# Designing an antibody Fv against a beta-lactamase family protein

The target was a beta-lactamase enzyme family protein from Thermosyntropha lipolytica.

Target sequence: MISPSENMQGIMMIGFFIRPVLPRLYTLAVLLEQAGSGRIGLDEDYVLRAEDKYVQGTRVEGSGILKGMKPGKIYSYRELAYLMITASDNVAANIILDRIGFPIVNKNMLKYYFL

Starting Fv, numbered sequentially along each chain: VH: QVQLVQSGAEVKKPGSSVKVSCKASGYTSTDVASHWVRQAPGQGLEWIGYIYPNIGIAEYNQKFKDKATITADESTNTAYMELSSLRSEDTAVYYCAREENDEEYWGQGTLVTVSS VL: DIQMTQSPSTLSASVGDRVTITCSASSSVKVTHWYQQKPGKAPKLLIYTTSKLESGVPARFSGSGSGTEFTLTISSLQPDDFATYYCHQSRSNLETFGQGTKVEVK

The predicted pose of the binder on its target:
Amino acid sequence: MISPSENMQGIMMIGFFIRPVLPRLYTLAVLLEQAGSGRIGLDEDYVLRAEDKYVQGTRVEGSGILKGMKPGKIYSYRELAYLMITASDNVAANIILDRIGFPIVNKNMLKYYFL
Amino acid sequence: QVQLVQSGAEVKKPGSSVKVSCKASGYTSTDVASHWVRQAPGQGLEWIGYIYPNIGIAEYNQKFKDKATITADESTNTAYMELSSLRSEDTAVYYCAREENDEEYWGQGTLVTVSS
Amino acid sequence: DIQMTQSPSTLSASVGDRVTITCSASSSVKVTHWYQQKPGKAPKLLIYTTSKLESGVPARFSGSGSGTEFTLTISSLQPDDFATYYCHQSRSNLETFGQGTKVEVK
Repeated sequence: MISPSENMQGIMMIGFFIRPVLPRLYTLAVLLEQAGSGRIGLDEDYVLRAEDKYVQGTRVEGSGILKGMKPGKIYSYRELAYLMITASDNVAANIILDRIGFPIVNKNMLKYYFL
Repeated sequence: QVQLVQSGAEVKKPGSSVKVSCKASGYTSTDVASHWVRQAPGQGLEWIGYIYPNIGIAEYNQKFKDKATITADESTNTAYMELSSLRSEDTAVYYCAREENDEEYWGQGTLVTVSS
Repeated sequence: DIQMTQSPSTLSASVGDRVTITCSASSSVKVTHWYQQKPGKAPKLLIYTTSKLESGVPARFSGSGSGTEFTLTISSLQPDDFATYYCHQSRSNLETFGQGTKVEVK
């Protein structure tokens, strides 16, 4: 089994040269740690909700596909992580952050995380 | 108002290919996914796949992975689906659909008939 | 793969009837969607996320269910409701439709 720490070593080296993605790398690391401990299943399904696209009435903007997808689409957390990292999907990041216990709860947190 | 207008009906011989277009008009974002669904005569709906062209993400139903190629031209707000190695079983109406701002829009359908 | 099986395949009904269509998934799904299709027309979304009405859909349509069993109900069938209905699940890597239920005039 490839350990989460082996993947994090590779991500850390890339992250040293790509600093603007560091918050998503931390989010991924926490997700992978919780998956390794059994707190989350990477193949656990999530139903996209309309409210996932907003924080306190402010639309989650930026790159990615989930902001345009119809509510009711089903993604695994593995797929959400893929979208968060490869597409900079901020809706996916919002969903993952909530699941791992670090929800974005106000407009200021939204600006900080998704610069 | 968003409208999806598809290219006209096609009659093709077995072994050939066809490319169906789906042009969006009205006030729309170019940053959206486009889906393709088919319906053989007298049959139900089958999902083919989608493309999200701005970031190069596409997903295909495994059944159509070697049959269909979905592409898009963002400059013309047009999605395409090419079907290769056509067989009589590929005779169907092909629909495009677009998901935008929590709304779902469908094209009028394109009949592709494959006959000798 | 998740297969969706509708029952019945064909249903004869009269205006004013209560119509119920069921959809069984081969494995647990979280939500389903329901489409209406009339001959020669594209499908039209009626119900999404199991129970939410799409904009412009009459209140006589409702949906419910969980796990592997879902239903579409038309509380009082109207002439405009004679059509074919499809349940649908929209997993991102494979969307699946039921085989359809034709609701026709008795």

All structures and effects on binding here are a model's predictions, presumably reasonable guesses but never measured.

## CDR-L3 and the VH loops

In step 1, with VL S90A/N93S, the predicted hold of the binder on the target was about unchanged. Ala90 in CDR-L3 kept serine's backbone hydrogen bond with target Ile74, which needs no side-chain hydroxyl, and leaned against target Lys73. VL position 93 only grazed target Glu79 before and after. The starting Fv remained the best design so far.

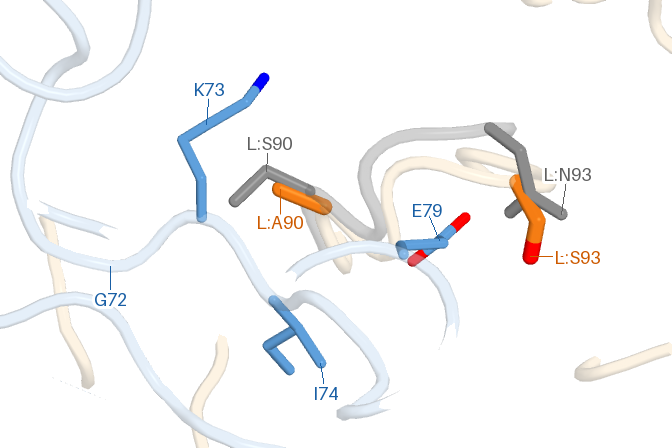
VL S90A/N93S, with old side chains in gray, new ones in orange, and target Gly72, Lys73, Ile74 and Glu79 in blue. Dashes in these pictures mark polar contacts in a single prediction; the discussion ignores those that don't recur across predictions.

Introducing VH D31K/Y52T/I57M and VL Y48F in step 2 lowered predicted binding, and the set was dropped. VH Asp31 in CDR-H1 had formed a salt bridge with target Lys67, where lysine now set like charge against like. In CDR-H2, Thr52 and Met57 both met target Ile65, but the smaller threonine no longer reached target Gly64. VL position 48 stayed peripheral. Two CDR-H3 residues, VH Glu99 and Asp102, also lost hydrogen bonds to target Lys70, so the charge reversal was only one possible cause.

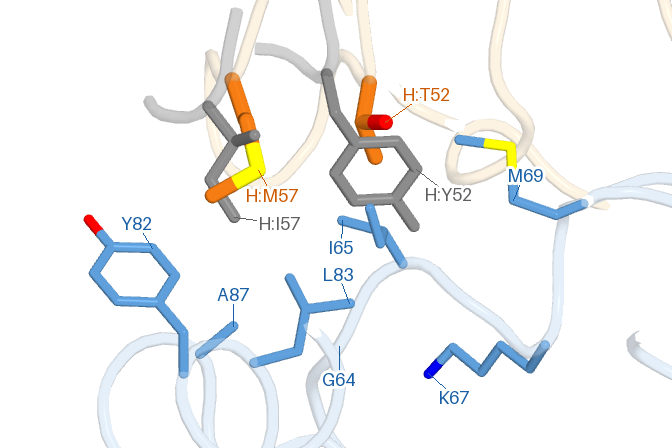
VH Y52T/I57M near target Gly64, Ile65 and Met69.

The thing to know about step 3, VH A33E and VL S92L, is that it greatly weakened the modelled interaction. No reliable binding arrangement emerged, and the pair was discarded. VH Ala33 had rested against target Met69, a plausibly poor neighbor for a larger, charged group. VL Ser92 had hydrogen-bonded to target Glu79, which a leucine side chain cannot do.

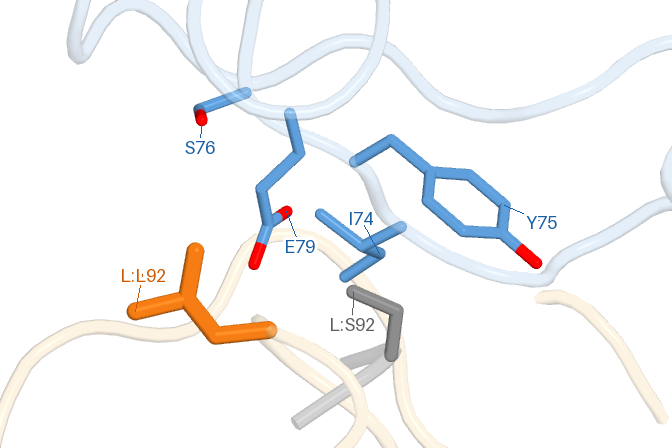
VL S92L near target Ile74, Tyr75, Ser76 and Glu79.

With VH D102E and VL R91H in step 4, the predicted hold loosened sharply, and neither was kept. VH Asp102 had paired with target Lys53, and VL Arg91 with target Asp45. Glutamate preserves charge, whereas histidine is shorter than arginine and mostly neutral. That made the second salt bridge the likelier casualty, though the complex was too uncertain to show it.

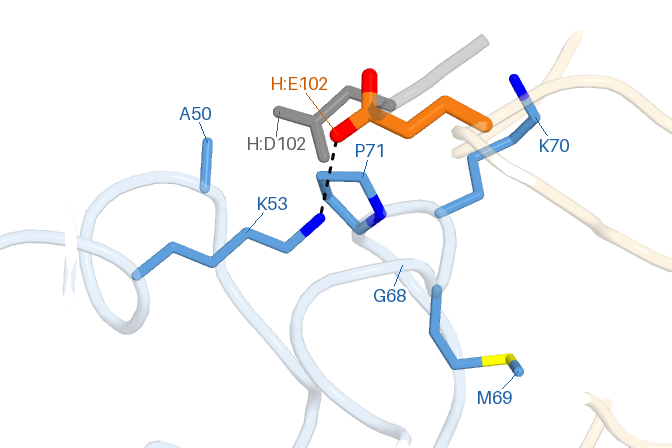
VH D102E near target Lys53, Lys70 and Pro71.

## CDR-H1, CDR-H2 and their VL partners

Introducing VH D31N/E100Q and VL S90A/S92P in step 5 lowered predicted binding greatly, so the starting Fv stood. The binder shifted, and neutral VH Asn31 lay against target Ile65 instead of pairing with target Lys67. VH Gln100 only brushed target Gly68. VL positions 90 and 92 both lost their backbone hydrogen bonds with target Ile74. Ala90 had kept its bond in step 1, which cast suspicion on proline, with its rigid ring and missing backbone NH.

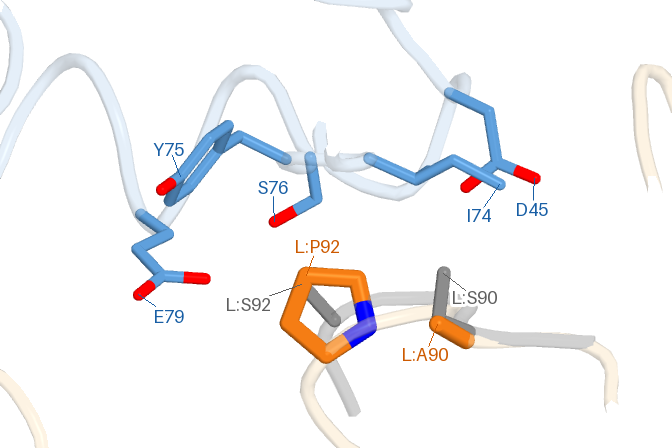
VL S90A/S92P near target Ile74, Tyr75 and Glu79, with the old binder laid onto the new pose.

Step 6, VH D31Q and VL H33M, strongly weakened the modelled interaction and was set aside. Glutamine removed the charge that had faced target Lys67, and methionine replaced a CDR-L1 ring lying against target Gly72. The model could not place the binder with confidence, so the two effects could not be separated.

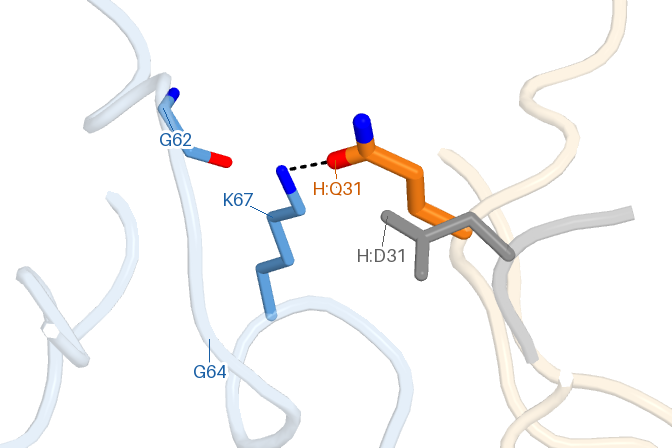
VH D31Q near target Gly62, Gly64 and Lys67.

In step 7, with VH Y52F and VL Y48F/S90N/R91M, the predicted hold became far looser, and the set was rejected. Each tyrosine lost only a hydroxyl, but VL Asn90 enlarged a residue beside target Ile74, and VL Met91 could not form a salt bridge with target Asp45. No dependable structure was available to test these explanations.

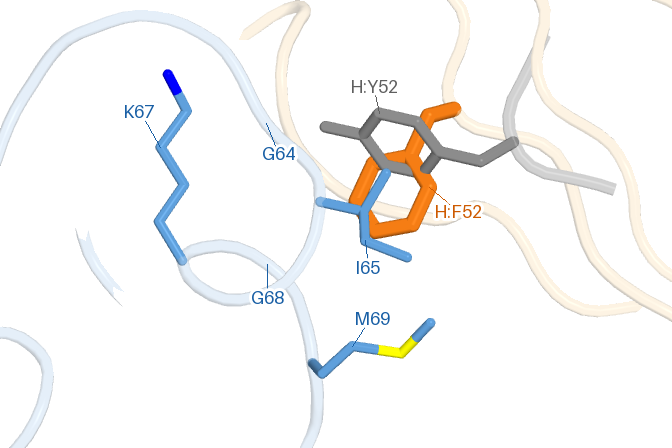
VH Y52F near target Gly64, Ile65 and Met69.

Introducing VH A33G/Y52L and VL Y48E/N93Q in step 8 cut predicted binding severely, and none went forward. VH Gly33 traded packing on target Met69 for a backbone hydrogen bond with target Gly68, while VH Leu52 met target Ile65 and Met69. VL Glu48 touched target Pro71, and VL Gln93 made no lasting contact. The new contacts apparently failed to offset VH Ile55 leaving the target and VH Glu99 losing its bond to the target's Lys70 backbone.

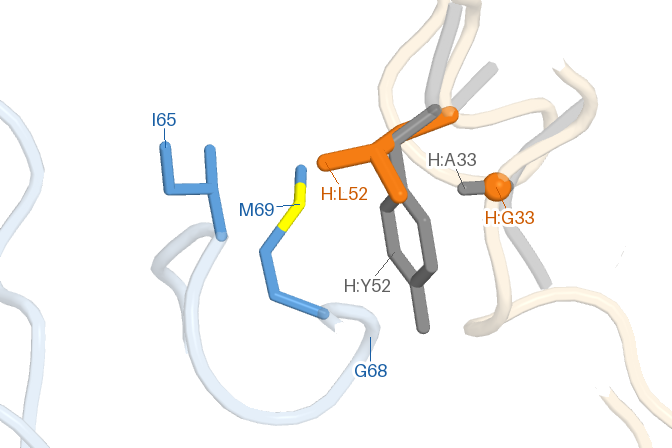
VH A33G/Y52L near target Ile65, Gly68 and Met69, with the old binder laid onto the new pose.

The thing to know about step 9, VH D31E/P53V/I55L and VL R91K, is that it strengthened the modelled interaction, giving a new best design so far. VH Glu31 kept the salt bridge with target Lys67 and, perhaps through its extra length, hydrogen-bonded to the target's Gly64 backbone. VL Lys91 still paired with target Asp45 and added packing on target Ile74. VH Val53 made no steady contact.

The binder also moved. VH position 55, now leucine, left target Gly64 and Ile65 for the helical Thr86 and Ala87. VH Ala33 and Tyr50 left target Met69, while VH Tyr52 reached target Leu83, VH His35 bonded to target Lys73, and VH Asp102 paired with target Arg59. No single substitution could claim the gain.

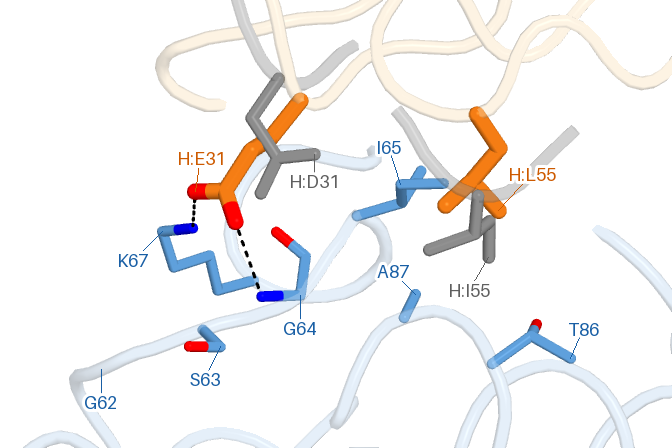
VH D31E/I55L near target Gly64, Lys67, Thr86 and Ala87, with the old binder laid onto the new pose.

## CDR-H3 and the surrounding loops

With VH E31N/D102E and VL S90A/S92P in step 10, the predicted hold loosened greatly, and the step 9 design stayed. VH Asn31 lost the bonds to target Gly64 and Lys67. VH Glu102 paired with target Lys53 but no longer with Arg59. As in step 5, VL Ala90 and Pro92 lacked the backbone bonds with target Ile74, again suggesting that this pairing mattered.

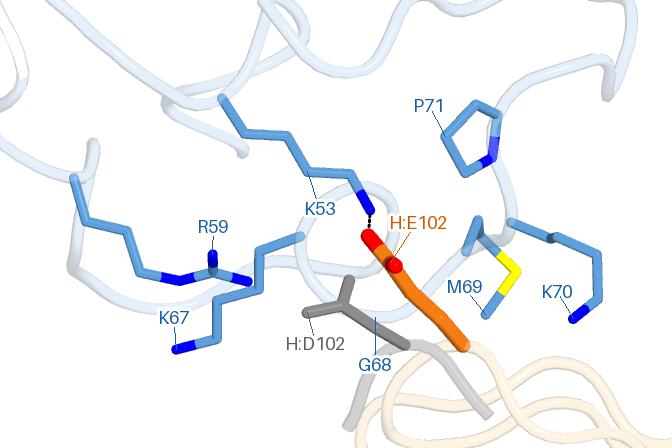
VH D102E near target Lys53, Arg59, Gly68 and Lys70.

Introducing VH Y52S/E103S and VL K30R/Y48T in step 11 lowered predicted binding steeply, and all were dropped. Small side chains replaced two rings: VH Tyr52 had covered target Ile65 and Leu83, and VL Tyr48 had covered target Lys70 and Pro71. Both contacts vanished, as did the faint one from VH position 103. VL Arg30 bonded to the target's Asp45 backbone, but the binder shifted, bringing VH Glu31 near the like-charged target Glu61. Lost aromatic packing plausibly contributed.

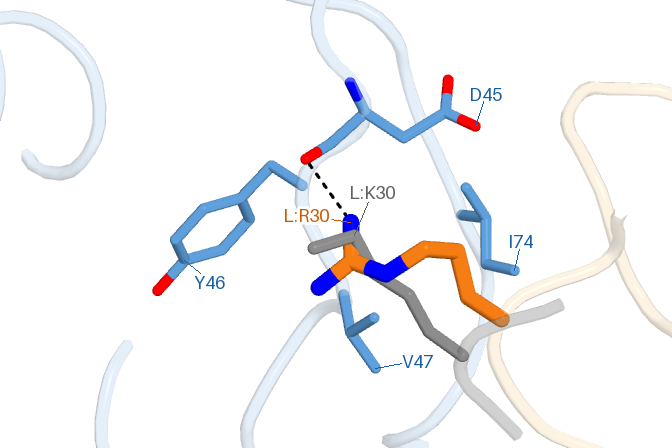
VL K30R near target Asp45, Val47 and Ile74.

Step 12, VH I57S and VL N93S, strengthened the modelled interaction and became the best design so far. VH Ile57 had hardly reached target Tyr82, whereas serine hydrogen-bonded to it, and VH Tyr52 and Leu55 now settled against the same residue. VL position 93 still only skimmed target Glu79. Since N93S had also been part of the neutral step 1, Ser57 was the likelier contributor, though it was never tested alone.

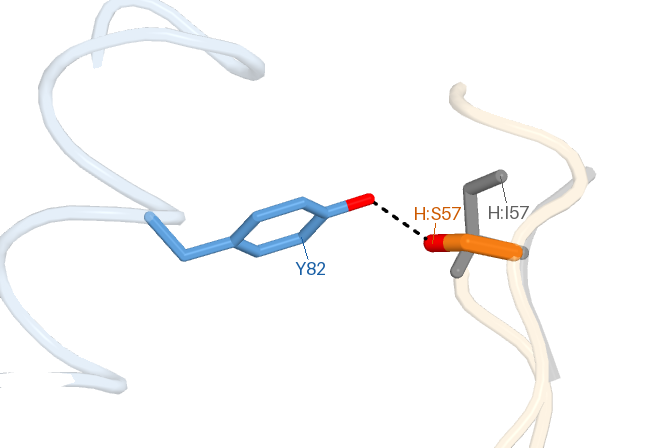
VH I57S beside target Tyr82.

In step 13, with VH D102E and VL E54D, the predicted hold was essentially unchanged, so the step 12 design was retained. VH Glu102 kept the salt bridges with target Lys53 and Arg59, and VL Asp54 in CDR-L2 kept the one with target Lys70. These long, flexible partners apparently accommodated either acid. This suggested that D102E was not the main trouble in steps 4 and 10, although the backgrounds differed.

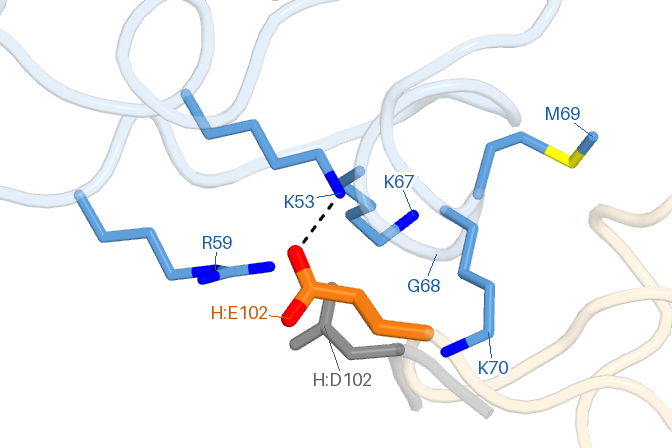
VH D102E near target Lys53, Arg59, Gly68 and Lys70.

Introducing VH Y52D/E99D/E100Q and VL E54V in step 14 lowered predicted binding markedly, and the set was discarded. VH Asp52 put a charge where a ring had covered target Ile65, Tyr82 and Leu83, and it scarcely made contact. Target Lys70 lost both its backbone bond from VH position 99, now shorter, and its salt bridge with VL position 54, now uncharged. VH position 100 remained marginal. Either the hydrophobic patch or the lysine site could have accounted for the decline.

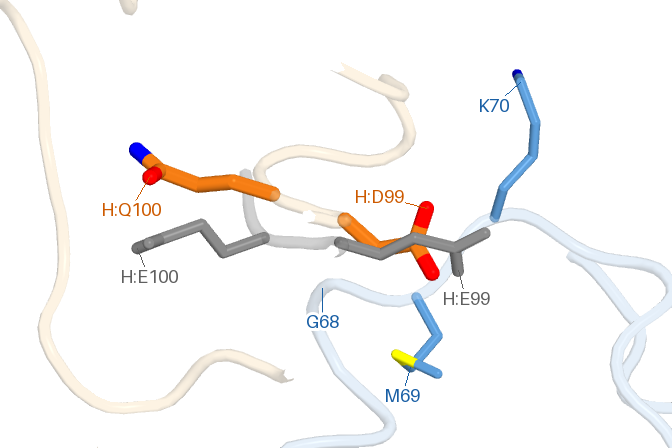
VH E99D/E100Q near target Gly68, Met69 and Lys70.

## The CDR-H2 tip and the VL surface

The thing to know about step 15, VH L55P and VL K30R, is that it greatly weakened the modelled interaction, and it was not adopted. VH Leu55 had lain across target Tyr82, Thr86 and Ala87, while proline merely grazed target Ile65. VH Tyr52 also left target Tyr82, consistent with a disturbed CDR-H2. VL Arg30 in CDR-L1 repeated its contacts from step 11.

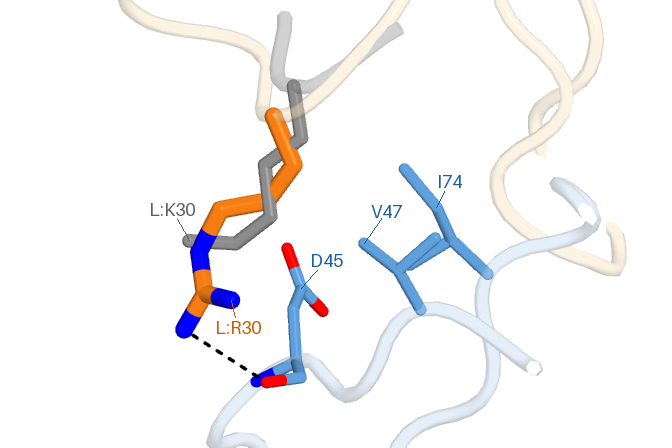
VL K30R near target Asp45, Val47 and Ile74.

With VL K30R/Y48W in step 16, the predicted hold loosened, and the step 12 design stayed. Arg30 again bonded to the target's Asp45 backbone, and the framework residue Trp48 covered target Lys70 and Pro71 as tyrosine had. Neighboring VL Thr49 lost its hydrogen bond to the target's Pro71 backbone, perhaps because of the larger ring. The milder loss here suggested that Arg30 alone did not explain steps 11 and 15.

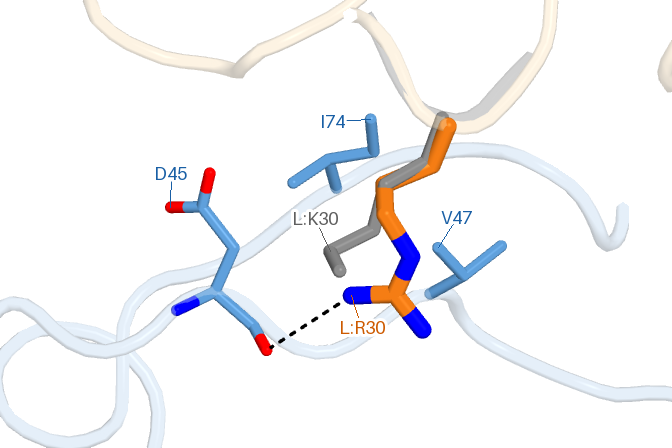
VL K30R beside target Asp45, Val47 and Ile74.

Introducing VL K30A/S90W in step 17 lowered predicted binding, and neither was kept. Ala30 gave up lysine's packing on target Asp45 and Val47. Trp90 retained the backbone bond with target Ile74 and spread over target Met69, Lys73 and Tyr75, but lost serine's hydrogen bond to the target's Gly72 backbone. The added surface apparently did not repay these losses.

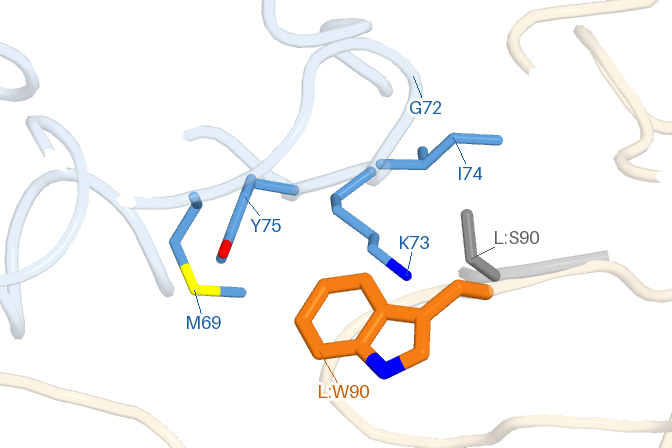
VL S90W near target Met69, Gly72, Lys73, Ile74 and Tyr75.

Step 18, VH L55F/E100S, strongly weakened the modelled interaction and was rejected. VH Phe55 met target Ile65 and Ala87 but not Tyr82 or Thr86, and VH Tyr52 again left target Tyr82. VH Ser100, like glutamate, only brushed target Gly68. As with proline, a poorer fit than leucine's seemed likely, although the lost charge at position 100 could also have mattered.

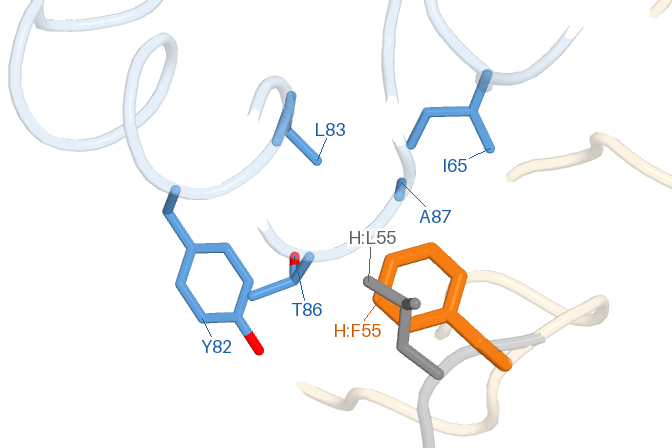
VH L55F near target Ile65, Tyr82, Thr86 and Ala87.

## The whole interface

The best design overall came from step 12 and carried VH D31E/P53V/I55L/I57S and VL R91K/N93S. It was predicted to bind better than the starting Fv, with a confidently modelled interface.

Final sequence: VH: QVQLVQSGAEVKKPGSSVKVSCKASGYTSTEVASHWVRQAPGQGLEWIGYIYVNLGSAEYNQKFKDKATITADESTNTAYMELSSLRSEDTAVYYCAREENDEEYWGQGTLVTVSS VL: DIQMTQSPSTLSASVGDRVTITCSASSSVKVTHWYQQKPGKAPKLLIYTTSKLESGVPARFSGSGSGTEFTLTISSLQPDDFATYYCHQSKSSLETFGQGTKVEVK

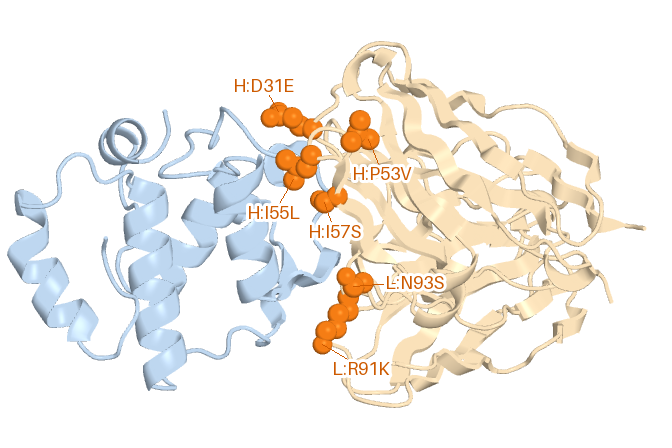
The final complex, with the target in pale blue, the binder in pale orange and the side chains that differ from the start as orange spheres.

The predictions favored acids facing the target's basic residues: glutamate at VH 31 for Lys67, either acid at VH 102 for Lys53 and Arg59, either acid at VL 54 for Lys70, and glutamate at VL 95 for Lys73. They also favored glutamate at VH 99, reaching the target's Lys70 backbone, and lysine at VL 30 and 91, beside target Asp45.

Against the target's Ile65 and its helix from Tyr82 to Ala87, the preferred combination was tyrosine at VH 52, leucine at VH 55 and a small hydrogen-bonding serine at VH 57. Along the target's Lys70 to Ile74, it was tyrosine at VL 48 and serines at VL 90 and 92, whose backbones paired with the strand.

The predictions argued against removing these charges, shrinking the tyrosines, adding bulk at VH 55 or VL 90, and placing proline at VH 55 or VL 92. Because every step combined substitutions, each of these preferences remains an inference.